# Fitting a minibinder to an Aha1-like protein

The binder covers a patch of aromatic and aliphatic side chains, bordered by charged and polar residues, on the Activator of Hsp90 ATPase homolog 1-like protein from the Chryseobacterium group. All structures and effects described here are computed predictions, not measurements.

Target sequence: METIKIDITILAPASKVWELYTQSAHIAKWNVVDNRWKCGASNVDFREGGEFKNTMSLKDGSYSFDYAGTFESIVPGQKIIYRTKDGRTVVVDFETIDPTTTRISQDIEPDKLNSFESQRQEYYNILNNFHKYVENH

Starting binder: VTEPKTLKIPVAALGLSWELYALRQELEGDDEEFERVADAIFEALENAGPDETIEIPYRVRRRRN

Predicted complex (target, then binder):
Amino acid sequence: METIKIDITILAPASKVWELYTQSAHIAKWNVVDNRWKCGASNVDFREGGEFKNTMSLKDGSYSFDYAGTFESIVPGQKIIYRTKDGRTVVVDFETIDPTTTRISQDIEPDKLNSFESQRQEYYNILNNFHKYVENH
Amino acid sequence: VTEPKTLKIPVAALGLSWELYALRQELEGDDEEFERVADAIFEALENAGPDETIEIPYRVRRRRN
Repeated sequence: METIKIDITILAPASKVWELYTQSAHIAKWNVVDNRWKCGASNVDFREGGEFKNTMSLKDGSYSFDYAGTFESIVPGQKIIYRTKDGRTVVVDFETIDPTTTRISQDIEPDKLNSFESQRQEYYNILNNFHKYVENH
Repeated sequence: VTEPKTLKIPVAALGLSWELYALRQELEGDDEEFERVADAIFEALENAGPDETIEIPYRVRRRRN
């Protein structure tokens, strides 16, 4: 199966990138595909076998959905593997380039609802929102 | 009994997958209507200009709880 492979280099230490990626209070701030959406709630049990649920809503109140799944593997500061409720696997890698620079990479199993390229652009935009968030916090 | 609704998607917006996820959850248990609306979305996007908003009517079954 072809997976979506994206990465971005962030001017921040790996420990900061890890913290801002994994805590629900931060996730709720950056985890949107575009500015029409907001994350109304983020609940994260960050441990192997732990569940997460992020409730995403349009700001005008018209639609919402839950993005949920389970953490399958956690290598602290280096790697997260999680599985979405609809059965798709996502691998997140954190690589220290130097003490102030971190590359975050994602390998994402695409859903069957939308085209591969559209999904890649959506996931990249979210990752870029995270990039901006980290560099401003 | 069903309730009419209209899905509005700006063509220039990112996040079509997120509208589809929201629609899937709203129409849980009505796969036929979900597939009809999803097909209508993609058909409308084929013909829409970048500054347009597509509008897709659909019906939601009344909850029984």

Substitutions are always in the binder. Each mutant is built from and compared with the baseline, the best design so far.

## 1. Leu16Trp + Leu20Phe + Glu26Lys

Q: After these substitutions, how well does the binder bind?

A: Probably far less well. In the baseline, Leu16's backbone hydrogen-bonds to target Glu122, Leu20 rests against target Leu113, and Glu26 grazes target Tyr63. The mutant cannot be placed reliably, so its contacts offer no explanation.

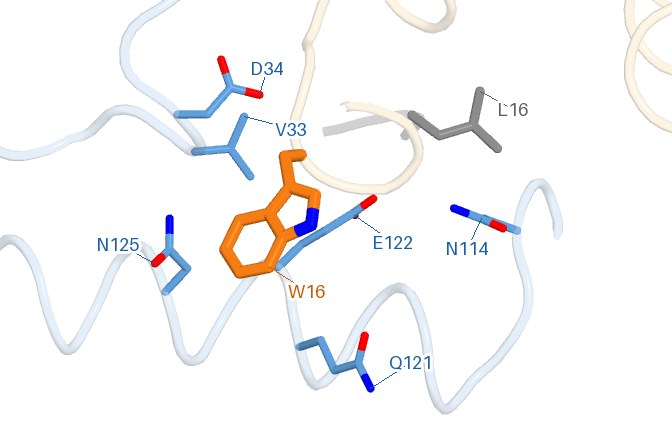
Leu16Trp overlaid on the earlier pose near target Asn114 and Glu122, with the old side chain gray, the new orange and target residues blue. In every panel, a dashed line is a polar contact in that particular model; the description keeps to bonds found in a majority of the models.

## 2. Glu19Tyr + Glu46Arg + Asn47Asp

Q: Is this combination bad news for binding?

A: No, predicted binding rises, and this becomes the baseline. Glu19 forms a salt bridge with target Arg36 and touches target Trp37. Tyr19 hydrogen-bonds to that arginine, keeps the tryptophan and adds target Tyr63, although binder Tyr21 loses contacts. A ring plausibly suits these aromatic neighbors. Positions 46 and 47 make no lasting contact, but their contribution cannot be excluded.

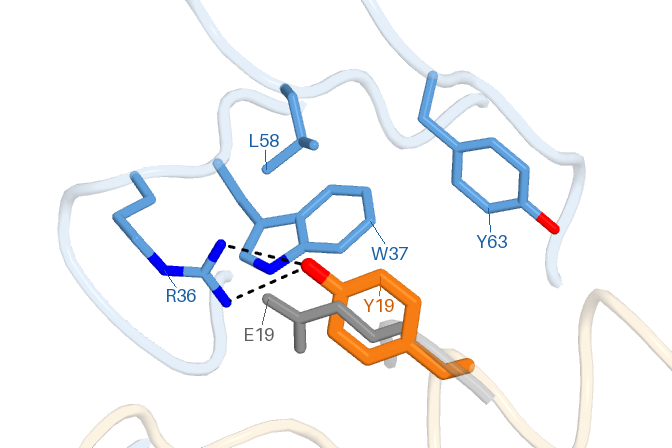
Glu19Tyr among target Arg36, Trp37, Leu58 and Tyr63.

## 3. Leu20Phe + Leu23His

Q: Does this mutant bind less or more avidly than the baseline?

A: Far less avidly, by prediction. Phe20 keeps leucine's contact with target Leu113 and adds target Asn114, while His23 turns a glancing touch on target Tyr63 into a hydrogen bond. However, binder Leu14 loses its backbone bonds to target Asp34 and Arg36, which may outweigh those gains.

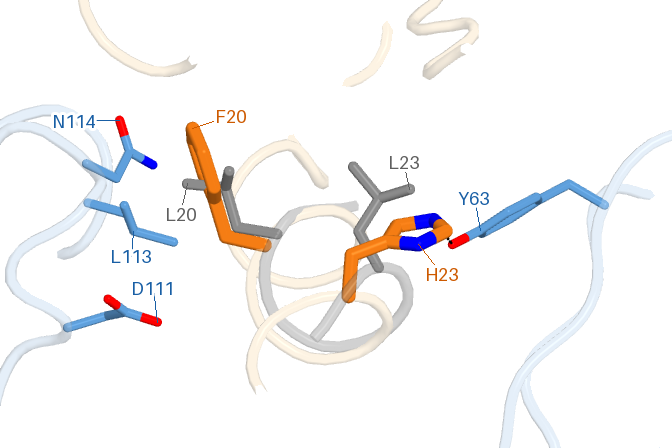
Leu20Phe + Leu23His near target Tyr63, Leu113 and Asn114.

## 4. Ala13Asn + Leu14Thr + Ala38Leu + Phe42Tyr

Q: Would these changes help or hurt the interaction?

A: They are predicted to help, and are carried forward. Thr14 trades leucine's packing and backbone bonds for a hydrogen bond to target Asp34, which binder Gly15's backbone now also engages. Where Phe42 simply lies against target Leu113 and Asn114, Tyr42 hydrogen-bonds to both, reaching the leucine's backbone. Asn13 and Leu38 only skim the target, and Tyr19 exchanges its bond to target Arg36 for contact with target Leu58. The new hydroxyls seem suited to the polar rim, though neither is tested alone.

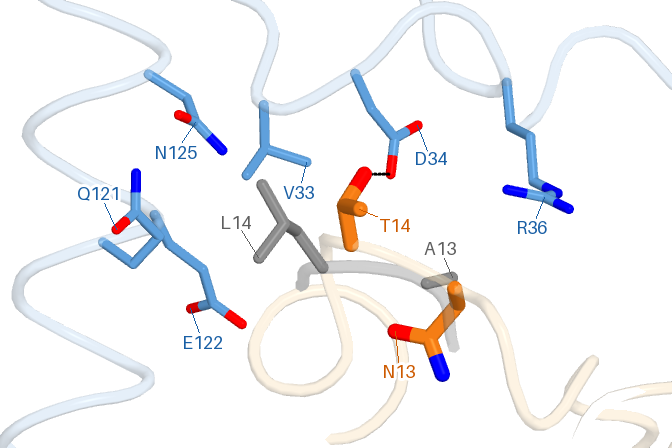
Leu14Thr + Ala13Asn near target Val33, Asp34 and Arg36.

## 5. Leu16Tyr + Tyr19Leu + Gln25Asp + Tyr58Trp

Q: How well does the binder hold on with this set?

A: Probably much less well. Tyr16 gains a hydrogen bond to target Asn114, but Leu19 keeps only target Trp37, giving up target Leu58 and Tyr63. Asp25 preserves most of glutamine's contacts, while Trp58 has no steady partner. Binder Thr14 and Gly15 also release target Asp34, so several losses may contribute.

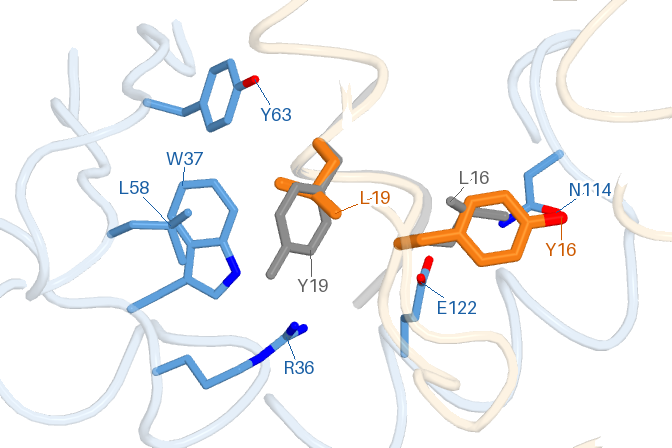
Tyr19Leu + Leu16Tyr near target Trp37, Tyr63 and Asn114.

## 6. Thr14Leu + Tyr19Ile

Q: Does this pair spell trouble for binding?

A: Yes, predicted binding suffers greatly. Leu14 touches target Asp34 but has no hydroxyl to bond with it, and Gly15's backbone bond goes too. Ile19 retains target Trp37 and Tyr63 but misses target Leu58. Aliphatic side chains appear to be poor replacements at one or both positions.

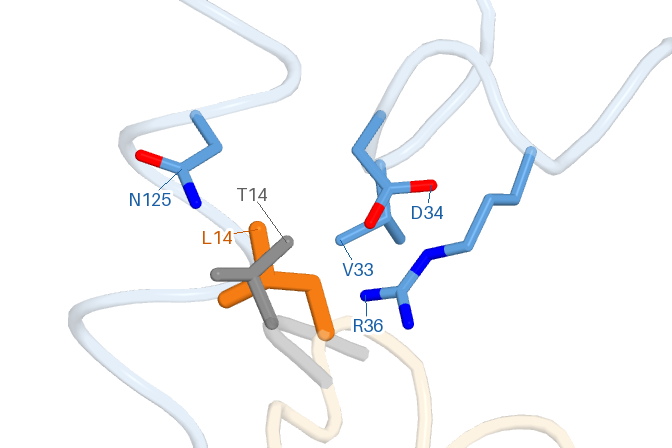
Thr14Leu beside target Val33, Asp34 and Arg36.

## 7. Thr14His + Tyr19Trp

Q: Is binding weaker or stronger than the baseline's?

A: Much weaker, as modelled. His14 lacks threonine's hydrogen bond to target Asp34. Trp19 keeps tyrosine's partners, yet binder Leu7 loses target Tyr63 and binder Trp18 loses target Trp37. The larger ring may displace its neighbors, or the altered loop may shift them.

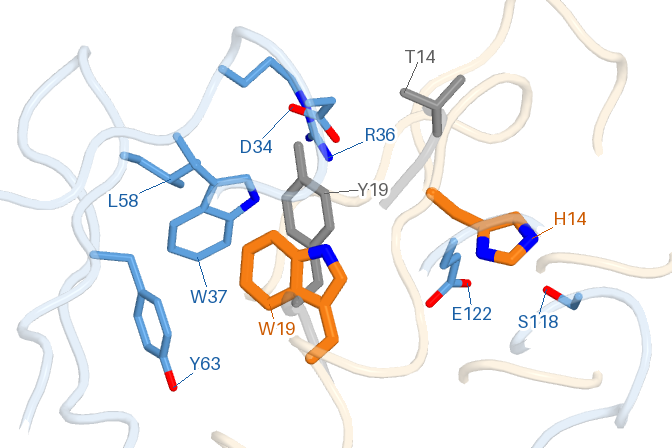
Tyr19Trp + Thr14His near target Asp34, Trp37 and Tyr63.

## 8. Leu7His + Ala12Pro + Ser17Pro + Tyr42Phe

Q: Would this set strengthen or weaken the interaction?

A: It is expected to weaken it severely, and no dependable bound structure emerges. Baseline Ser17 hydrogen-bonds to target Asn114 and Glu122, and proline has neither its hydroxyl nor its backbone NH. Phe42 also drops a bonding hydroxyl. These are plausible causes, but so are the changes at position 7, beside target Tyr63, and position 12, near target Arg36.

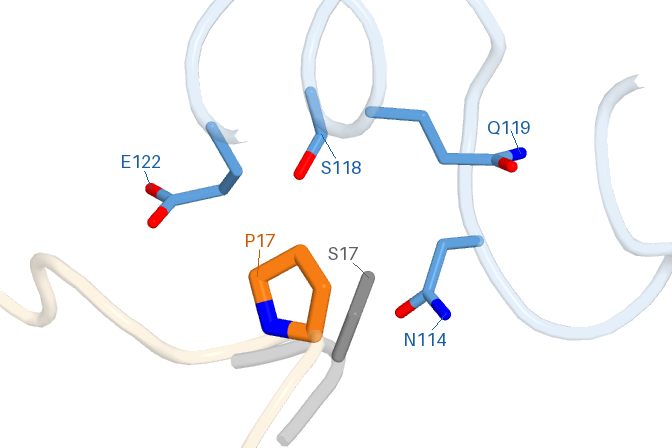
Ser17Pro near target Asn114, Gln119 and Glu122.

## 9. Thr14Ile + Leu16Gln + Leu20Asn

Q: How does binding fare after these changes?

A: Probably far worse, with the binder's placement left uncertain. Isoleucine lacks the hydroxyl Thr14 offers target Asp34, and polar asparagine seems a poorer match than Leu20 for target Leu113. Position 16 bonds to target Glu122 through its backbone, so glutamine's role is unclear.

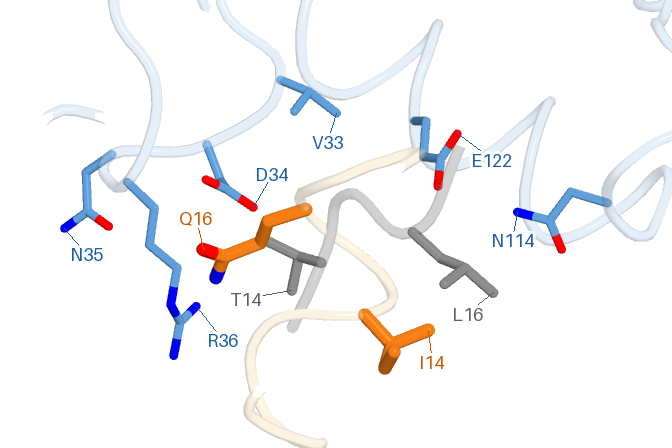
Leu16Gln + Thr14Ile overlaid on the earlier pose near target Asp34 and Glu122.

## 10. Leu16Met + Tyr19Gln + Tyr21Asp + Gln25Asn

Q: Is this mutant bad news for the interface?

A: Yes, computed binding falls sharply, leaving no trustworthy arrangement to inspect. Baseline Tyr21 lies against target Phe65 and Leu113 and hydrogen-bonds to target Asp111, which aspartate might repel. Tyr19's ring also disappears and position 25 shortens beside target Phe65, so blame cannot be assigned singly.

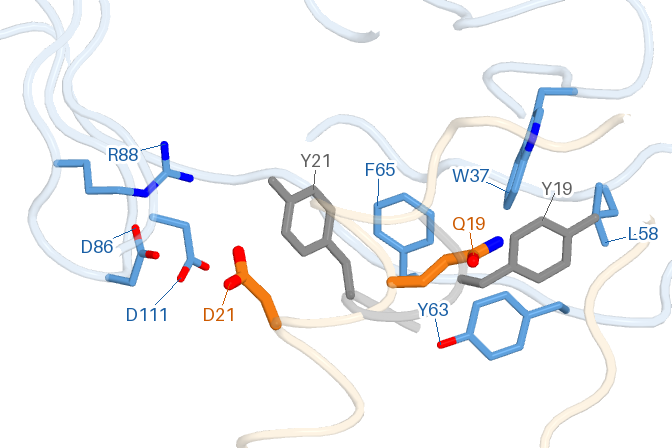
Tyr21Asp + Tyr19Gln near target Trp37, Phe65 and Asp111.

## 11. Ser17Pro + Trp18Phe + Tyr21Ala

Q: Does this version bind less or more tightly?

A: Far less tightly, according to a prediction that settles on no clear binding mode. Baseline Trp18 nestles among target Val32, Val33, Trp37, Met56, Phe65 and Ile126. Phenylalanine may underfill that hydrophobic pocket, but Ser17's hydrogen-bonding groups and Tyr21's ring are removed at the same time.

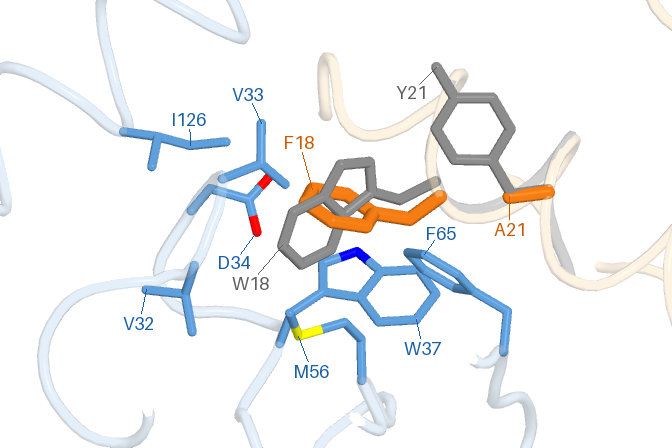
Trp18Phe + Tyr21Ala overlaid on the earlier pose near target Trp37, Met56 and Phe65.

## 12. Thr14His + Arg24Tyr

Q: Would this pair help or hurt?

A: It is predicted to hurt. His14 still reaches target Asp34, now bonding through its backbone, but Gly15's bond is lost. Arg24 forms a salt bridge with target Asp86 and leans on target Leu113, whereas uncharged Tyr24 finds no lasting partner. Losing that charge pairing probably contributes.

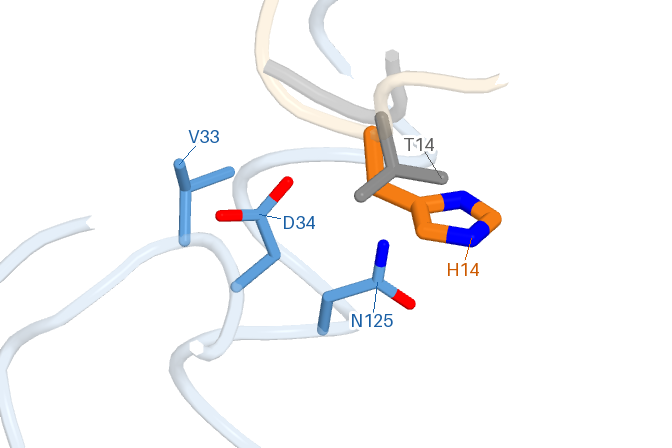
Thr14His beside target Val33, Asp34 and Asn125.

## 13. Gly15His + Ala22Ile + Arg24Lys

Q: With these substitutions, how well does the design bind?

A: Probably much less well. His15 meets target Val33 and Glu122, but positions 14 and 15 lose their bonds to target Asp34, suggesting that the loop benefits from glycine's flexibility. Ile22 adds target Trp37 and Tyr63 to alanine's contact with target Phe65. Lys24, though still positive, loses the salt bridge to target Asp86.

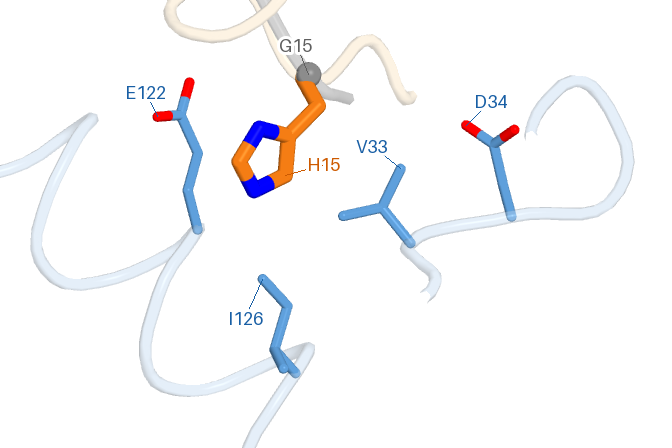
Gly15His near target Val33, Asp34 and Glu122.

## 14. Tyr19Leu + Leu20Ile + Arg24Trp + Gln25Asp

Q: Does binding suffer with this combination?

A: Yes, heavily in the prediction, and the complex is too uncertain to read. Possible causes include losing Tyr19's ring beside target Trp37 and Arg24's charge beside target Asp86. The side chains facing target Leu113 and Phe65, at binder positions 20 and 25, change as well.

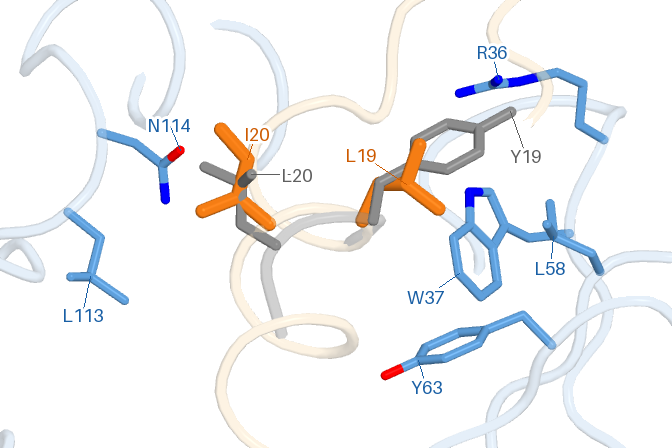
Tyr19Leu + Leu20Ile near target Trp37, Tyr63 and Leu113.

## 15. Lys8Gln + Ser17Asp

Q: Is this mutant a less or more avid binder than the baseline?

A: Far less avid, as computed. Asp17 keeps serine's hydrogen bond to target Asn114 and its backbone bond to target Glu122, but replaces the side-chain bond to that glutamate with a nearby negative charge. Repulsion is a likely cause, although Gln8 also loses lysine's backbone bond to target Tyr63.

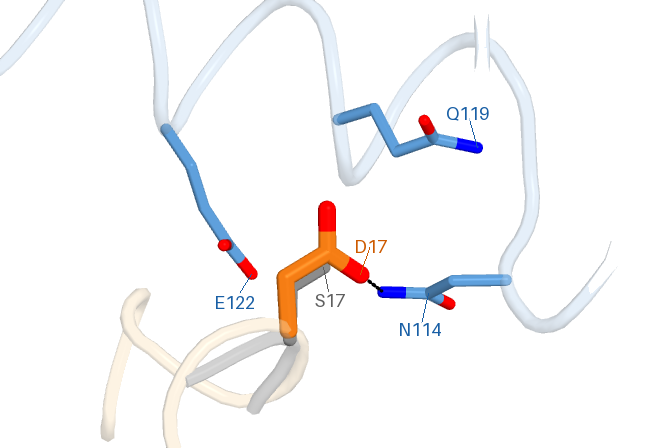
Ser17Asp beside target Asn114, Gln119 and Glu122.

## 16. Leu7Phe + Ile54Val

Q: Would these substitutions help or hurt the interaction?

A: They are expected to help, and this becomes the baseline. Phe7 lies against target Tyr63 as leucine does, perhaps with a better fit between rings. Position 54 has no steady target contact either way, and binder Gln25 loses some packing against target Asp66. The contacts alone do not explain the gain.

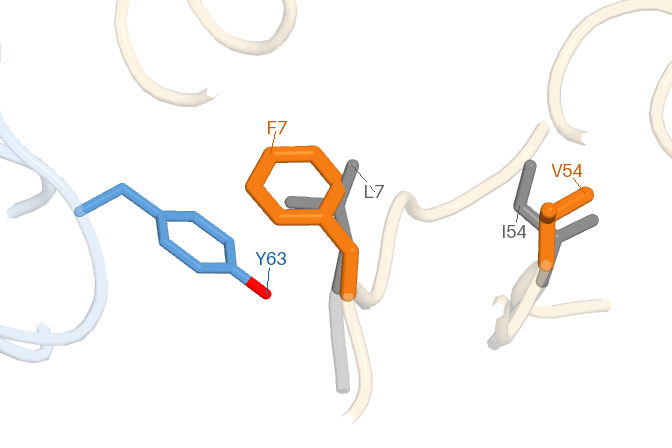
Leu7Phe + Ile54Val with target Tyr63.

## What this target wants from a binder

The best design combines mutants 2, 4 and 16. It is predicted to bind far better than the start, with a confidently modelled interface.

Final binder: VTEPKTFKIPVANTGLSWYLYALRQELEGDDEEFERVLDAIYEALRDAGPDETVEIPYRVRRRRN

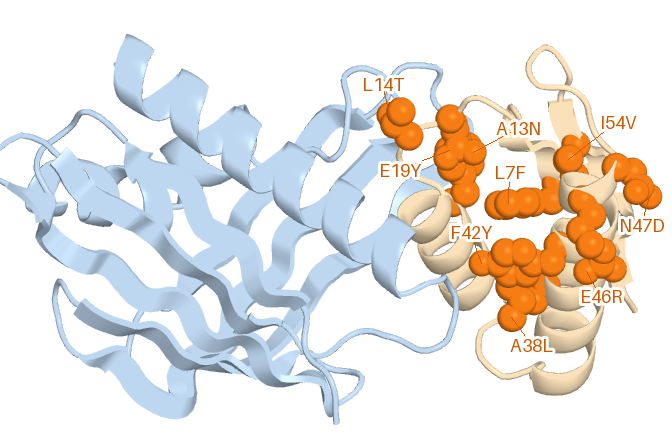
The final complex, with the target pale blue, the binder pale orange and side chains that differ from the start as orange spheres.

Because every mutant combines substitutions, individual preferences remain inferences. The predictions favor an aromatic center on the binder's first helix: Trp18 in the hydrophobic pocket, Tyr19 against target Trp37, Leu58 and Tyr63, and Tyr21 against target Phe65 and Asp111. Around it, binder Leu20 and Phe34 cover target Leu113, binder Ala22 and Gln25 meet target Phe65, and binder Phe7 meets target Tyr63.

At the rim, they favor specific polar partners: Thr14 and Gly15 for target Asp34, Ser17 for target Asn114 and Glu122, Arg24 for target Asp86, and Tyr42 for target Leu113's backbone and target Asn114.

They disfavor designs that shrink the central aromatics, replace Tyr19, Leu20 or Arg24, or put proline or a negative charge at position 17. Extra contacts elsewhere do not rescue mutants whose loop loses its hydrogen bonds to target Asp34.